# Side-chain replacements in a minibinder against a gluconate 2-dehydrogenase subunit 3 family protein

The target was a gluconate 2-dehydrogenase subunit 3 family protein from Chloroflexota.

Target sequence: MPTIDRQLTDVDRVVLTRVMDLIIPPAGDFPGAGGLGLAERLERASMRYGRLRSGLLTVLDAMSLDIASRIEGGFAALDEERQIAAVASVESDLPIQFSEFVELVYETYYTNSRVYEHIGWAGRPPQPEGFDLKPWDPTILEKIRTREPFWRGVR

Starting minibinder sequence: DYSFAKEKISELEKKAEGMSLKEFAKELDEAIAEIYKNLEEQGLEDDEETYYFVFRLIALAWAFYFKKKGFLQIPLN

In silico complex, binder last:
């Protein structure tokens, strides 16, 4: 399915933030993926490969067409049951794009330093002695946005 | 070639449900060390694409662990 590249609207970002919270919800006092304010970082990460960008836009476009959302004045106006039903419908209709979107949510969340601090992982594994390997670079997601998908060999 | 890295993480994921957070973190640290040693033997230790691949693999391993522990909600799965 071809998707024309476009800028995310404010409505898109509200929807994205809420869906990120549905995928990785708050736990106790710790925010979910949306509540951590990660939607903008996810959008930038999607720029890494045209397929990820296209997939994200395709999912958001499908969300905007949800009948209940349109009747009620927007996705955010729906109760949670209806929001989950809308997301379920998008996953059913677009399983590949949605699965890639979910993986992008996981990548964005589990590369965040506040998440690492929360789970008690020291922000990166220690290098074994005798290895001369670079430590994790917290800016690596920003660097990746211009590179081809490494696992697919996309040309 | 990332097949060693993928296999190491897959093996850890198969055991994840029975592990505490500290146990998984320790096993993941050890797996990462072995992965980097393998990548160094391939001459990939300073490659940015390799660094990103490992970084992503680690993030998805954490997502898998917390999904198995019931802390993540996948809307349909």

All structures and outcomes reported here were computed from a structural model, and remain plausible predictions untested by experiment.

## 1. Ile32Glu and Phe55Asp

The first variant combined Ile32Glu in binder helix 2 with Phe55Asp in helix 3, and it underperformed the starting design in silico. Ile32 had rested against the target's Trp121 and Pro125, and Phe55 against its Thr111. The variant could not be placed reliably on the target. Burying carboxylates where hydrophobic groups had been may have been costly, though their separate effects were unresolved. The starting design remained the current lead.

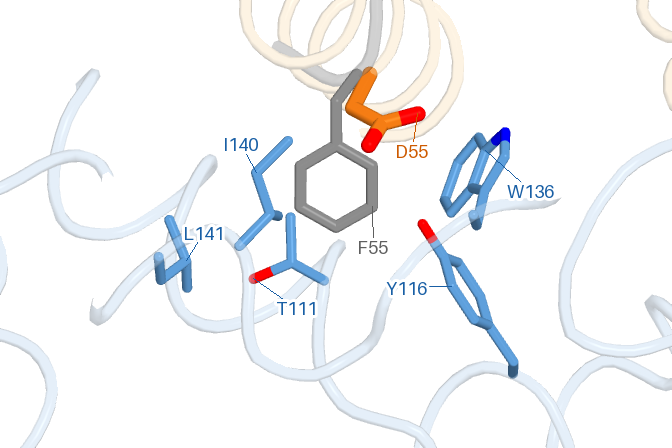
Phe55Asp on the earlier pose, with the old side chain gray, the new one orange and target residues, including Thr111 and Trp136, blue. Dashes in these pictures mark polar contacts in a single prediction; a bond that most other predictions lack is treated as absent in the text.

## 2. Ala25Leu, Ile74Phe and Leu76Pro

With Ala25Leu in helix 2 and Ile74Phe and Leu76Pro in the C-terminal loop, the binder underperformed the current lead in silico. Ala25 had grazed target Trp121, Ile74 had lain against target Tyr106, and Leu76 had met target Ala88 and Glu91. No dependable complex emerged, so the loss could not be traced to either larger side chain or to the proline.

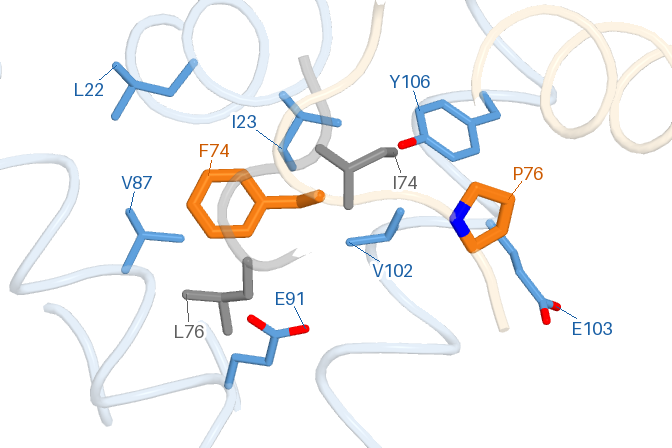
Ile74Phe and Leu76Pro near target Ile23, Glu91 and Tyr106.

## 3. Phe55Asp and Leu76Pro

Pairing Phe55Asp with Leu76Pro roughly matched the current lead in silico, and the pair was not adopted. In a shifted pose, Asp55 only brushed target Thr111 and Arg124, while Pro76 had no lasting partner. Binder Tyr51, Leu60 and Leu72 lost their packing on target Trp136, Tyr106 and Ile24, respectively. These losses did not explain the level result, but it suggested that neither replacement was necessarily damaging.

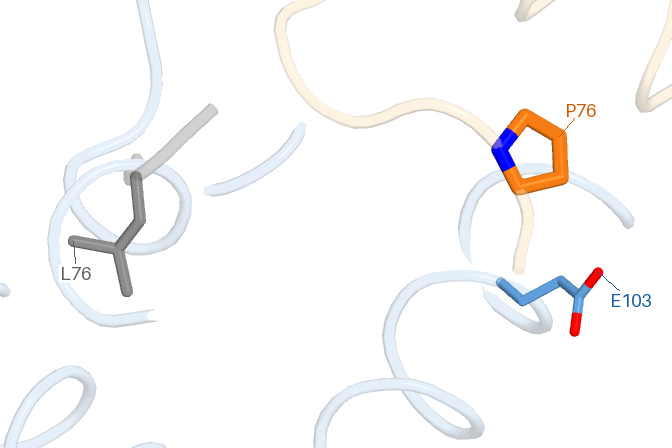
Leu76Pro beside target Glu103, with the old binder superposed on the new pose.

## 4. Leu21Met, Glu40Gln and Ala59Val

A variant carrying Leu21Met and Glu40Gln in helix 2 and Ala59Val in helix 3 underperformed in silico. Leu21 had contacted target Ile119, Ala59 had sat against target Glu107 and Tyr110, and Glu40 had made no consistent contact. A β-branched valine may have crowded the space that alanine occupied, although no trustworthy pose was available to check this.

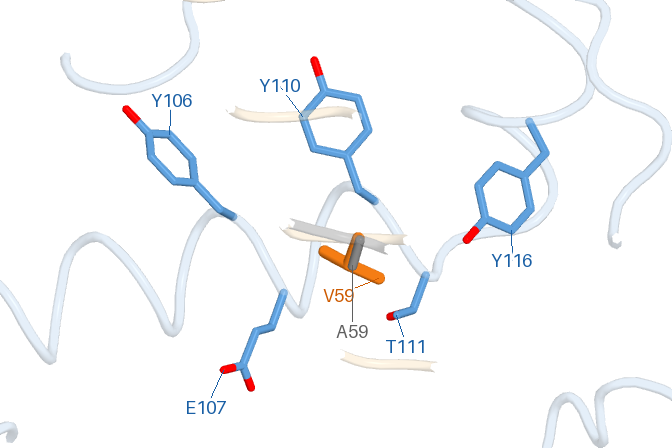
Ala59Val on the earlier pose, near target Glu107, Tyr110 and Thr111.

## 5. Ala63Glu and Leu76Ile

Ala63Glu in helix 3, together with Leu76Ile in the loop, underperformed the current lead in silico. Ala63 had nestled against the target's Tyr106 and Tyr110, where a longer, charged side chain would probably fit poorly. Isoleucine kept position 76 hydrophobic but altered the shape offered to target Ala88 and Glu91. The binder's placement became uncertain, and either change could have contributed.

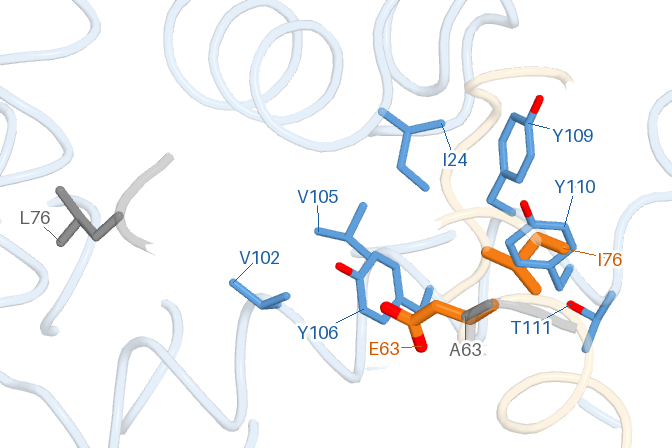
Leu76Ile and Ala63Glu on the earlier pose, with target Val102, Tyr106 and Tyr110.

## 6. Ile32Tyr, Phe71Val and Gln73Phe

Introducing Ile32Tyr into helix 2 and Phe71Val and Gln73Phe into the loop gave a variant that underperformed in silico. Gln73 had formed a backbone-to-backbone hydrogen bond with target Ile23 and leaned on target Pro25, which Phe71 skimmed. Phenylalanine can make the same backbone bond, so altered loop preferences or the bulk of Tyr32 beside target Trp121 were possible causes. No convincing pose distinguished them.

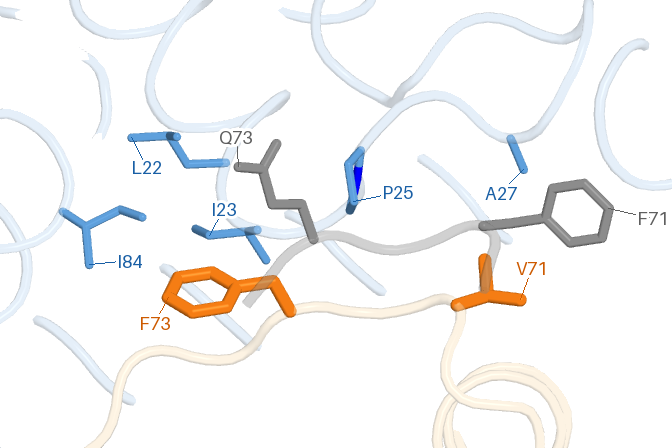
Gln73Phe and Phe71Val near target Ile23, Pro25 and Ile84.

## 7. Lys37Arg, Tyr52Leu and Ile74Val

The combination of Lys37Arg in helix 2, Tyr52Leu in helix 3 and Ile74Val in the loop underperformed in silico. Tyr52 had hydrogen-bonded to target Arg48 and Glu107, which a leucine side chain cannot do, and valine shortened the group that had reached target Tyr106. Lys37 had no regular partner. With the complex poorly defined, it was unclear which change mattered.

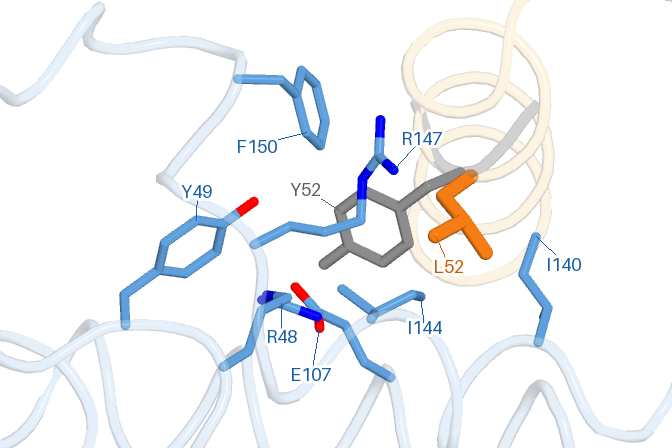
Tyr52Leu on the earlier pose, near target Arg48, Glu107 and Ile144.

## 8. Arg56Ile and Leu76Lys

When Arg56Ile in helix 3 accompanied Leu76Lys, the binder underperformed the current lead in silico. Arg56 had formed salt bridges with target Glu103 and Glu107, and isoleucine offered this acidic pair no countercharge. Lysine also put a charge where leucine had packed on target Ala88 and Glu91. Losing the salt bridges was a plausible, though not isolated, reason why no secure pose was found.

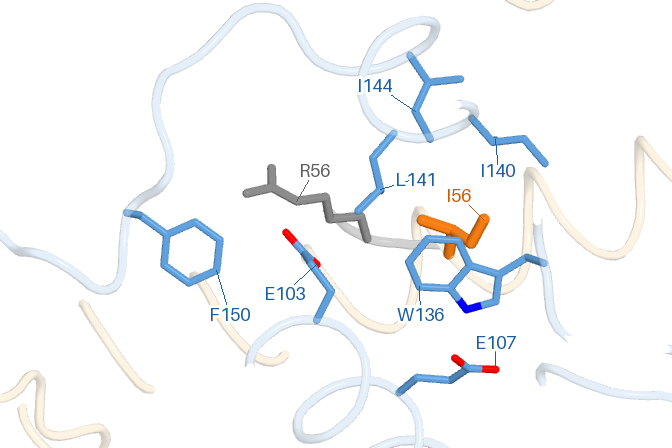
Arg56Ile among target Glu103, Glu107 and Leu141.

## 9. Tyr36Ile, Phe66Arg and Pro75Glu

Tyr36Ile in helix 2, Phe66Arg in helix 3 and Pro75Glu in the loop jointly underperformed in silico. Phe66 had covered target Tyr110 and Ile119, and Pro75 had touched target Ile23, whereas Tyr36 lacked a steady contact. Two nonpolar contacts thus became charged, and the cost of stripping water from them may explain the unsettled placement.

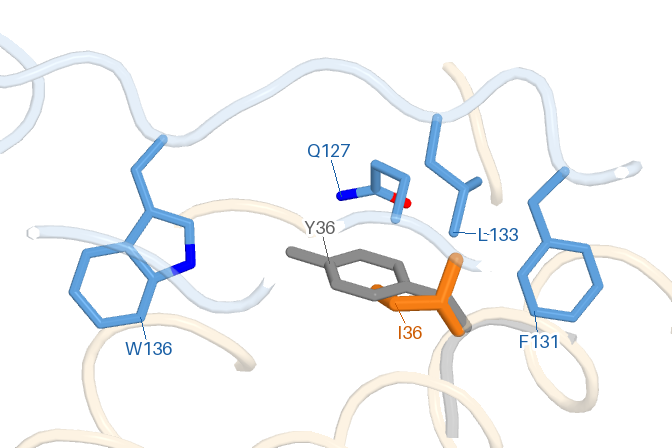
Tyr36Ile on the earlier pose, beside target Phe131, Leu133 and Trp136.

## 10. Asp29Asn and Leu60Glu

The variant with Asp29Asn in helix 2 and Leu60Glu in helix 3 underperformed in silico, and its docking was unreliable. Asp29 had hydrogen-bonded to target Trp121, a role that asparagine could in principle retain. Leu60 had packed against target Glu103 and Tyr106, so glutamate may have introduced repulsion while removing hydrophobic surface.

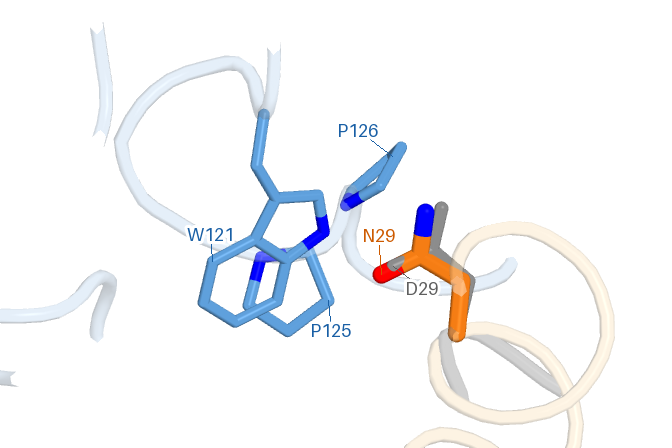
Asp29Asn on the earlier pose, with target Trp121, Pro125 and Pro126.

## 11. Tyr52Ala, Ile74Phe and Pro75Ser

With Tyr52Ala in helix 3 and Ile74Phe and Pro75Ser in the loop, the binder outperformed the starting design in silico and became the current lead. Ala52 gave up the hydrogen bonds to target Arg48 and Glu107, which were evidently dispensable here. Position 74 moved from target Tyr106 to target Ile23, formerly the partner of Pro75, while Ser75 lightly touched target Glu91.

As the pose shifted, binder Tyr36 and Phe55 gained packing on target Pro126 and Pro125, respectively, and binder Leu76 left target Glu91. The benefit may have come from this overall reseating. Ile74Phe had also appeared in variant 2, so it did not guarantee a gain.

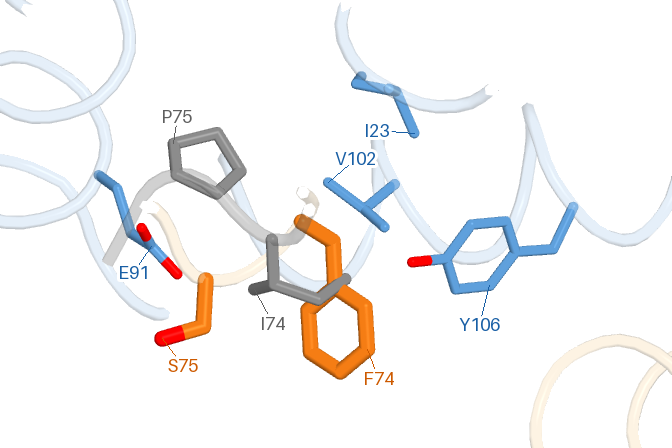
Ile74Phe and Pro75Ser near target Ile23, Glu91 and Tyr106, with the old binder on the new pose.

## 12. Ala25Leu, Tyr36Phe and Arg56Lys

Adding Ala25Leu, Tyr36Phe and Arg56Lys produced a variant that underperformed the current lead by a wide margin in silico. Ala25 had just reached target Trp121, Tyr36 had rested on target Pro126, and Arg56 had formed a salt bridge with target Glu107. Lysine preserved the charge but lacked arginine's reach and broad guanidinium group. That difference may have mattered, but no credible pose supported a specific cause.

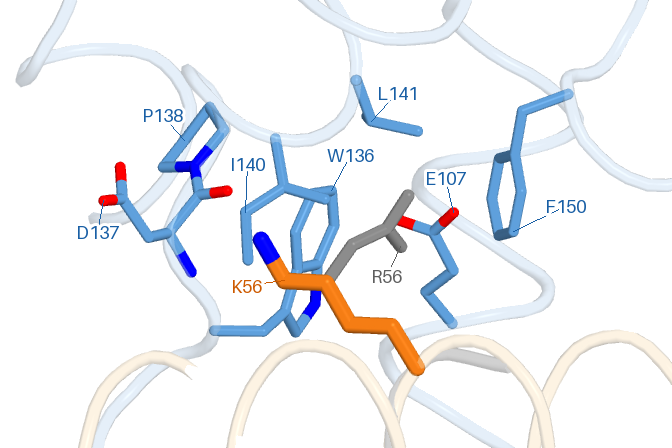
Arg56Lys on the earlier pose, near target Glu107, Trp136 and Leu141.

## 13. Tyr51Ile and Ala63Gly

Two replacements in helix 3, Tyr51Ile and Ala63Gly, together outperformed the current lead in silico and were carried forward. Neither the outgoing tyrosine nor the isoleucine held a steady target contact, and glycine reduced the packing on target Tyr106 and Tyr110 to a light touch. The contacts therefore did not explain the gain. The pose moved, and removing a methyl group may have let the helix settle differently.

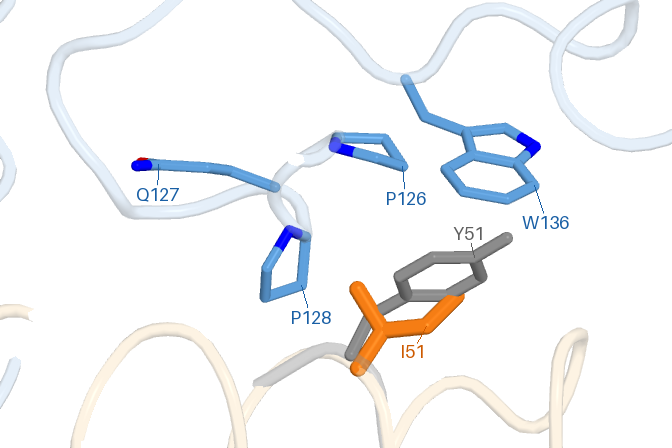
Tyr51Ile near target Pro126, Pro128 and Trp136, with the old binder on the new pose.

## 14. Asp29Arg, Ala33Val and Gly63Tyr

Asp29Arg and Ala33Val in helix 2, combined with Gly63Tyr, underperformed severely in silico. Arginine removed the carboxylate that had hydrogen-bonded to target Trp121, valine enlarged a residue touching target Trp151, and tyrosine added a ring beside target Tyr106 and Tyr110. All three increased bulk at the interface, so crowding was a reasonable explanation for the lack of a clear binding mode.

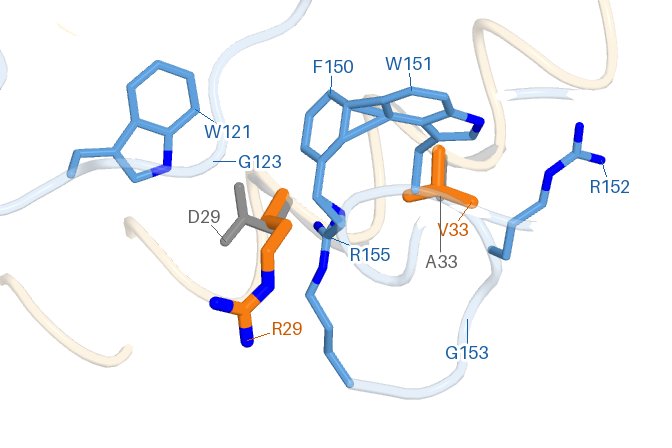
Asp29Arg and Ala33Val on the earlier pose, with target Trp121, Trp151 and Arg155.

## 15. Tyr36Phe and Leu76Pro

The pairing of Tyr36Phe with Leu76Pro outperformed the current lead by a wide margin in silico, and both were kept. Position 36 lost its hydroxyl and exchanged target Ile144 for Phe131. Pro76 retained the partners that leucine had by then acquired, target Val102, Glu103 and Tyr106. In the shifted pose, binder Leu60 and Phe64 gained packing on target Trp151 and binder Arg56 on target Leu141, while binder Phe74 left target Leu22.

The added hydrophobic packing and a stiffer loop may both have helped. Each replacement had appeared in earlier variants that brought no gain, suggesting that their value depended on the surrounding sequence and pose.

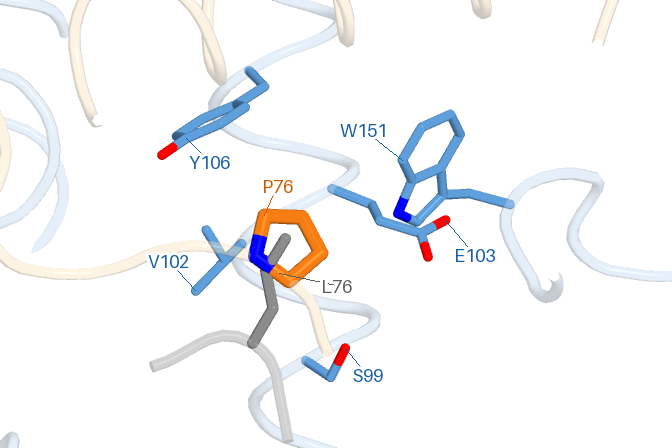
Leu76Pro beside target Val102, Glu103 and Tyr106.

## 16. Ala25Leu and Glu49Leu

A variant bearing Ala25Leu in helix 2 and Glu49Leu in helix 3 performed about on a par with the current lead in silico and was set aside. Leu25 packed on target Trp121, which alanine had scarcely reached, and position 49 switched from target Ile144 to Phe150. The pose shifted, taking binder Phe55 from target Ile140 to Trp121 and separating binder Leu21 and Arg56 from target Ile119 and Leu141. Gains and losses appeared to cancel.

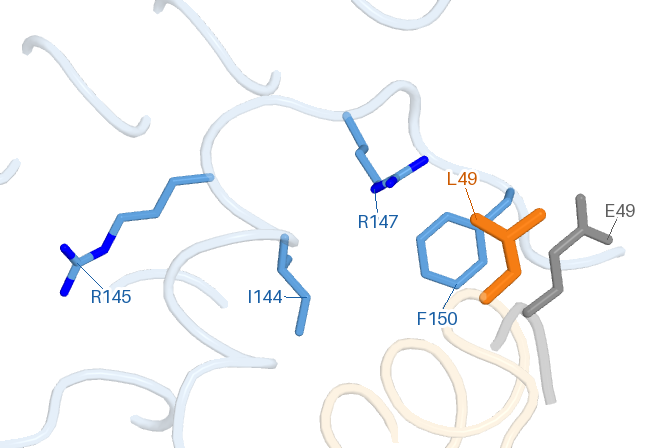
Glu49Leu near target Ile144, Arg147 and Phe150.

## 17. Ala25Leu, Trp62Ile and Gln73Lys

Combined with Trp62Ile in helix 3 and Gln73Lys in the loop, Ala25Leu outperformed the current lead in silico, and all three were retained. Leu25 now spanned target Ile119 and Trp121. Ile62 kept tryptophan's contacts with target Tyr110 and Trp121 but relinquished Ile119, and Lys73 packed on target Ile84, which glutamine had only grazed. Shrinking residue 62 may have made room for Leu25, whose earlier appearances had all been alongside Trp62, although the three contributions were not separated.

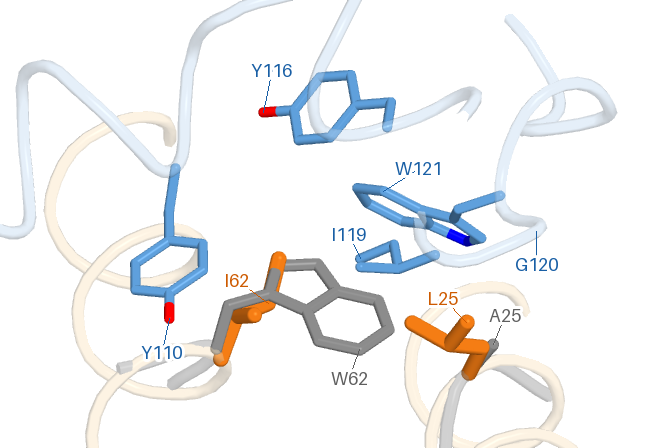
Trp62Ile and Ala25Leu around target Tyr110, Ile119 and Trp121.

## 18. Leu21Met, Leu28Gln and Ser75Glu

With Leu21Met and Leu28Gln in helix 2 and Ser75Glu in the loop, the binder greatly underperformed in silico and could not be positioned with confidence. Leu21 and Leu28 had packed on target Ile119 and Trp121, respectively, and a more flexible methionine and a polar glutamine may have loosened that cluster. Ser75 had lightly contacted target Glu91, Val102 and Tyr106, so glutamate also risked repulsion from Glu91.

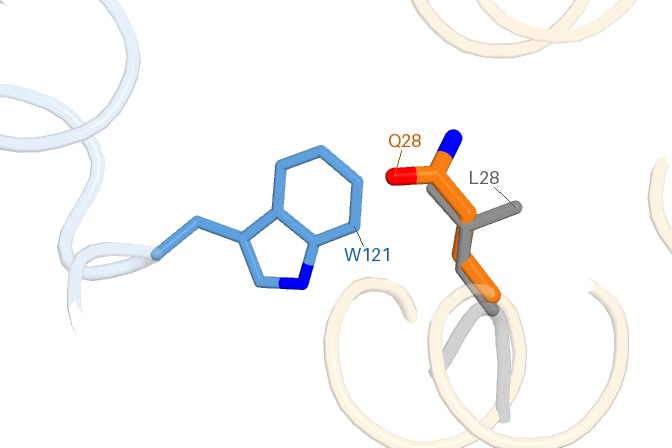
Leu28Gln on the earlier pose, beside target Trp121.

## 19. Tyr2Asn, Leu25Met and Pro76Tyr

Tyr2Asn in helix 1, Leu25Met and Pro76Tyr together underperformed the current lead heavily in silico. Position 2 had no stable target contact in either form. Met25 kept target Trp121 but lost Ile119, and Tyr76 kept target Glu103 and Tyr106 but lost Val102. As the pose moved, binder Leu21, Asp29 and Glu48 lost packing on target Ile119, Trp121 and Ile140, respectively. A salt bridge from Arg56 to target Glu103 and packing of Ile62 on target Ile119 appeared, but apparently did not compensate.

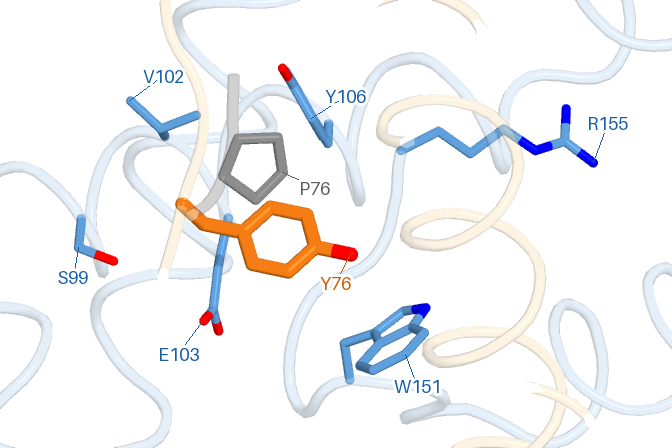
Pro76Tyr near target Val102, Glu103 and Tyr106.

## The final design and the preferences of the target

Variant 17 was the best design overall, and it far outperformed the starting design in silico, with a confidently predicted interface. It carried Ala25Leu, Tyr36Phe, Tyr51Ile, Tyr52Ala, Trp62Ile, Ala63Gly, Gln73Lys, Ile74Phe, Pro75Ser and Leu76Pro.

Final sequence: DYSFAKEKISELEKKAEGMSLKEFLKELDEAIAEIFKNLEEQGLEDDEETIAFVFRLIALAIGFYFKKKGFLKFSPN

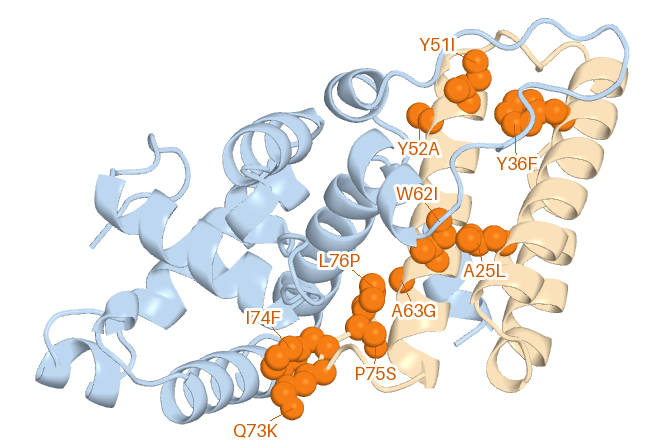
The final complex, with the target pale blue, the binder pale orange and side chains differing from the start as orange spheres.

The predictions favored hydrophobic cover over the target's Tyr110, Ile119 and Trp121, supplied by binder Leu21, Leu25, Leu28, Ile32, Ile58, Ile62 and Phe66, with Asp29 hydrogen-bonding to the tryptophan. Along binder helix 3, they favored small residues at 59 and 63, and arginine at 56 beside target Glu107, despite the nearby like charge of target Arg48. Nonpolar side chains also engaged the target's C-terminal region: binder Phe55 met Trp136, Ile51 and Ala52 met Ile140 and Ile144, Phe53 and Leu57 met Phe150, and Leu60 and Phe64 met Trp151.

In the binder's loop, the preferred arrangement set an aromatic Phe74 among target Ile23, Val87, Ala88, Glu91 and Phe98, with its backbone hydrogen-bonded to target Tyr106. Binder Leu72 and a compact Pro76 packed on the same tyrosine.

The predictions disfavored variants that put bulk at binder positions 59 or 63, polar or charged groups at 28, 32, 60 or 66, or glutamate at 75, as well as those that replaced Asp29 or Arg56. Because every variant changed several residues, these preferences applied to combinations, and a replacement that brought no gain in one setting was sometimes part of an improvement in another.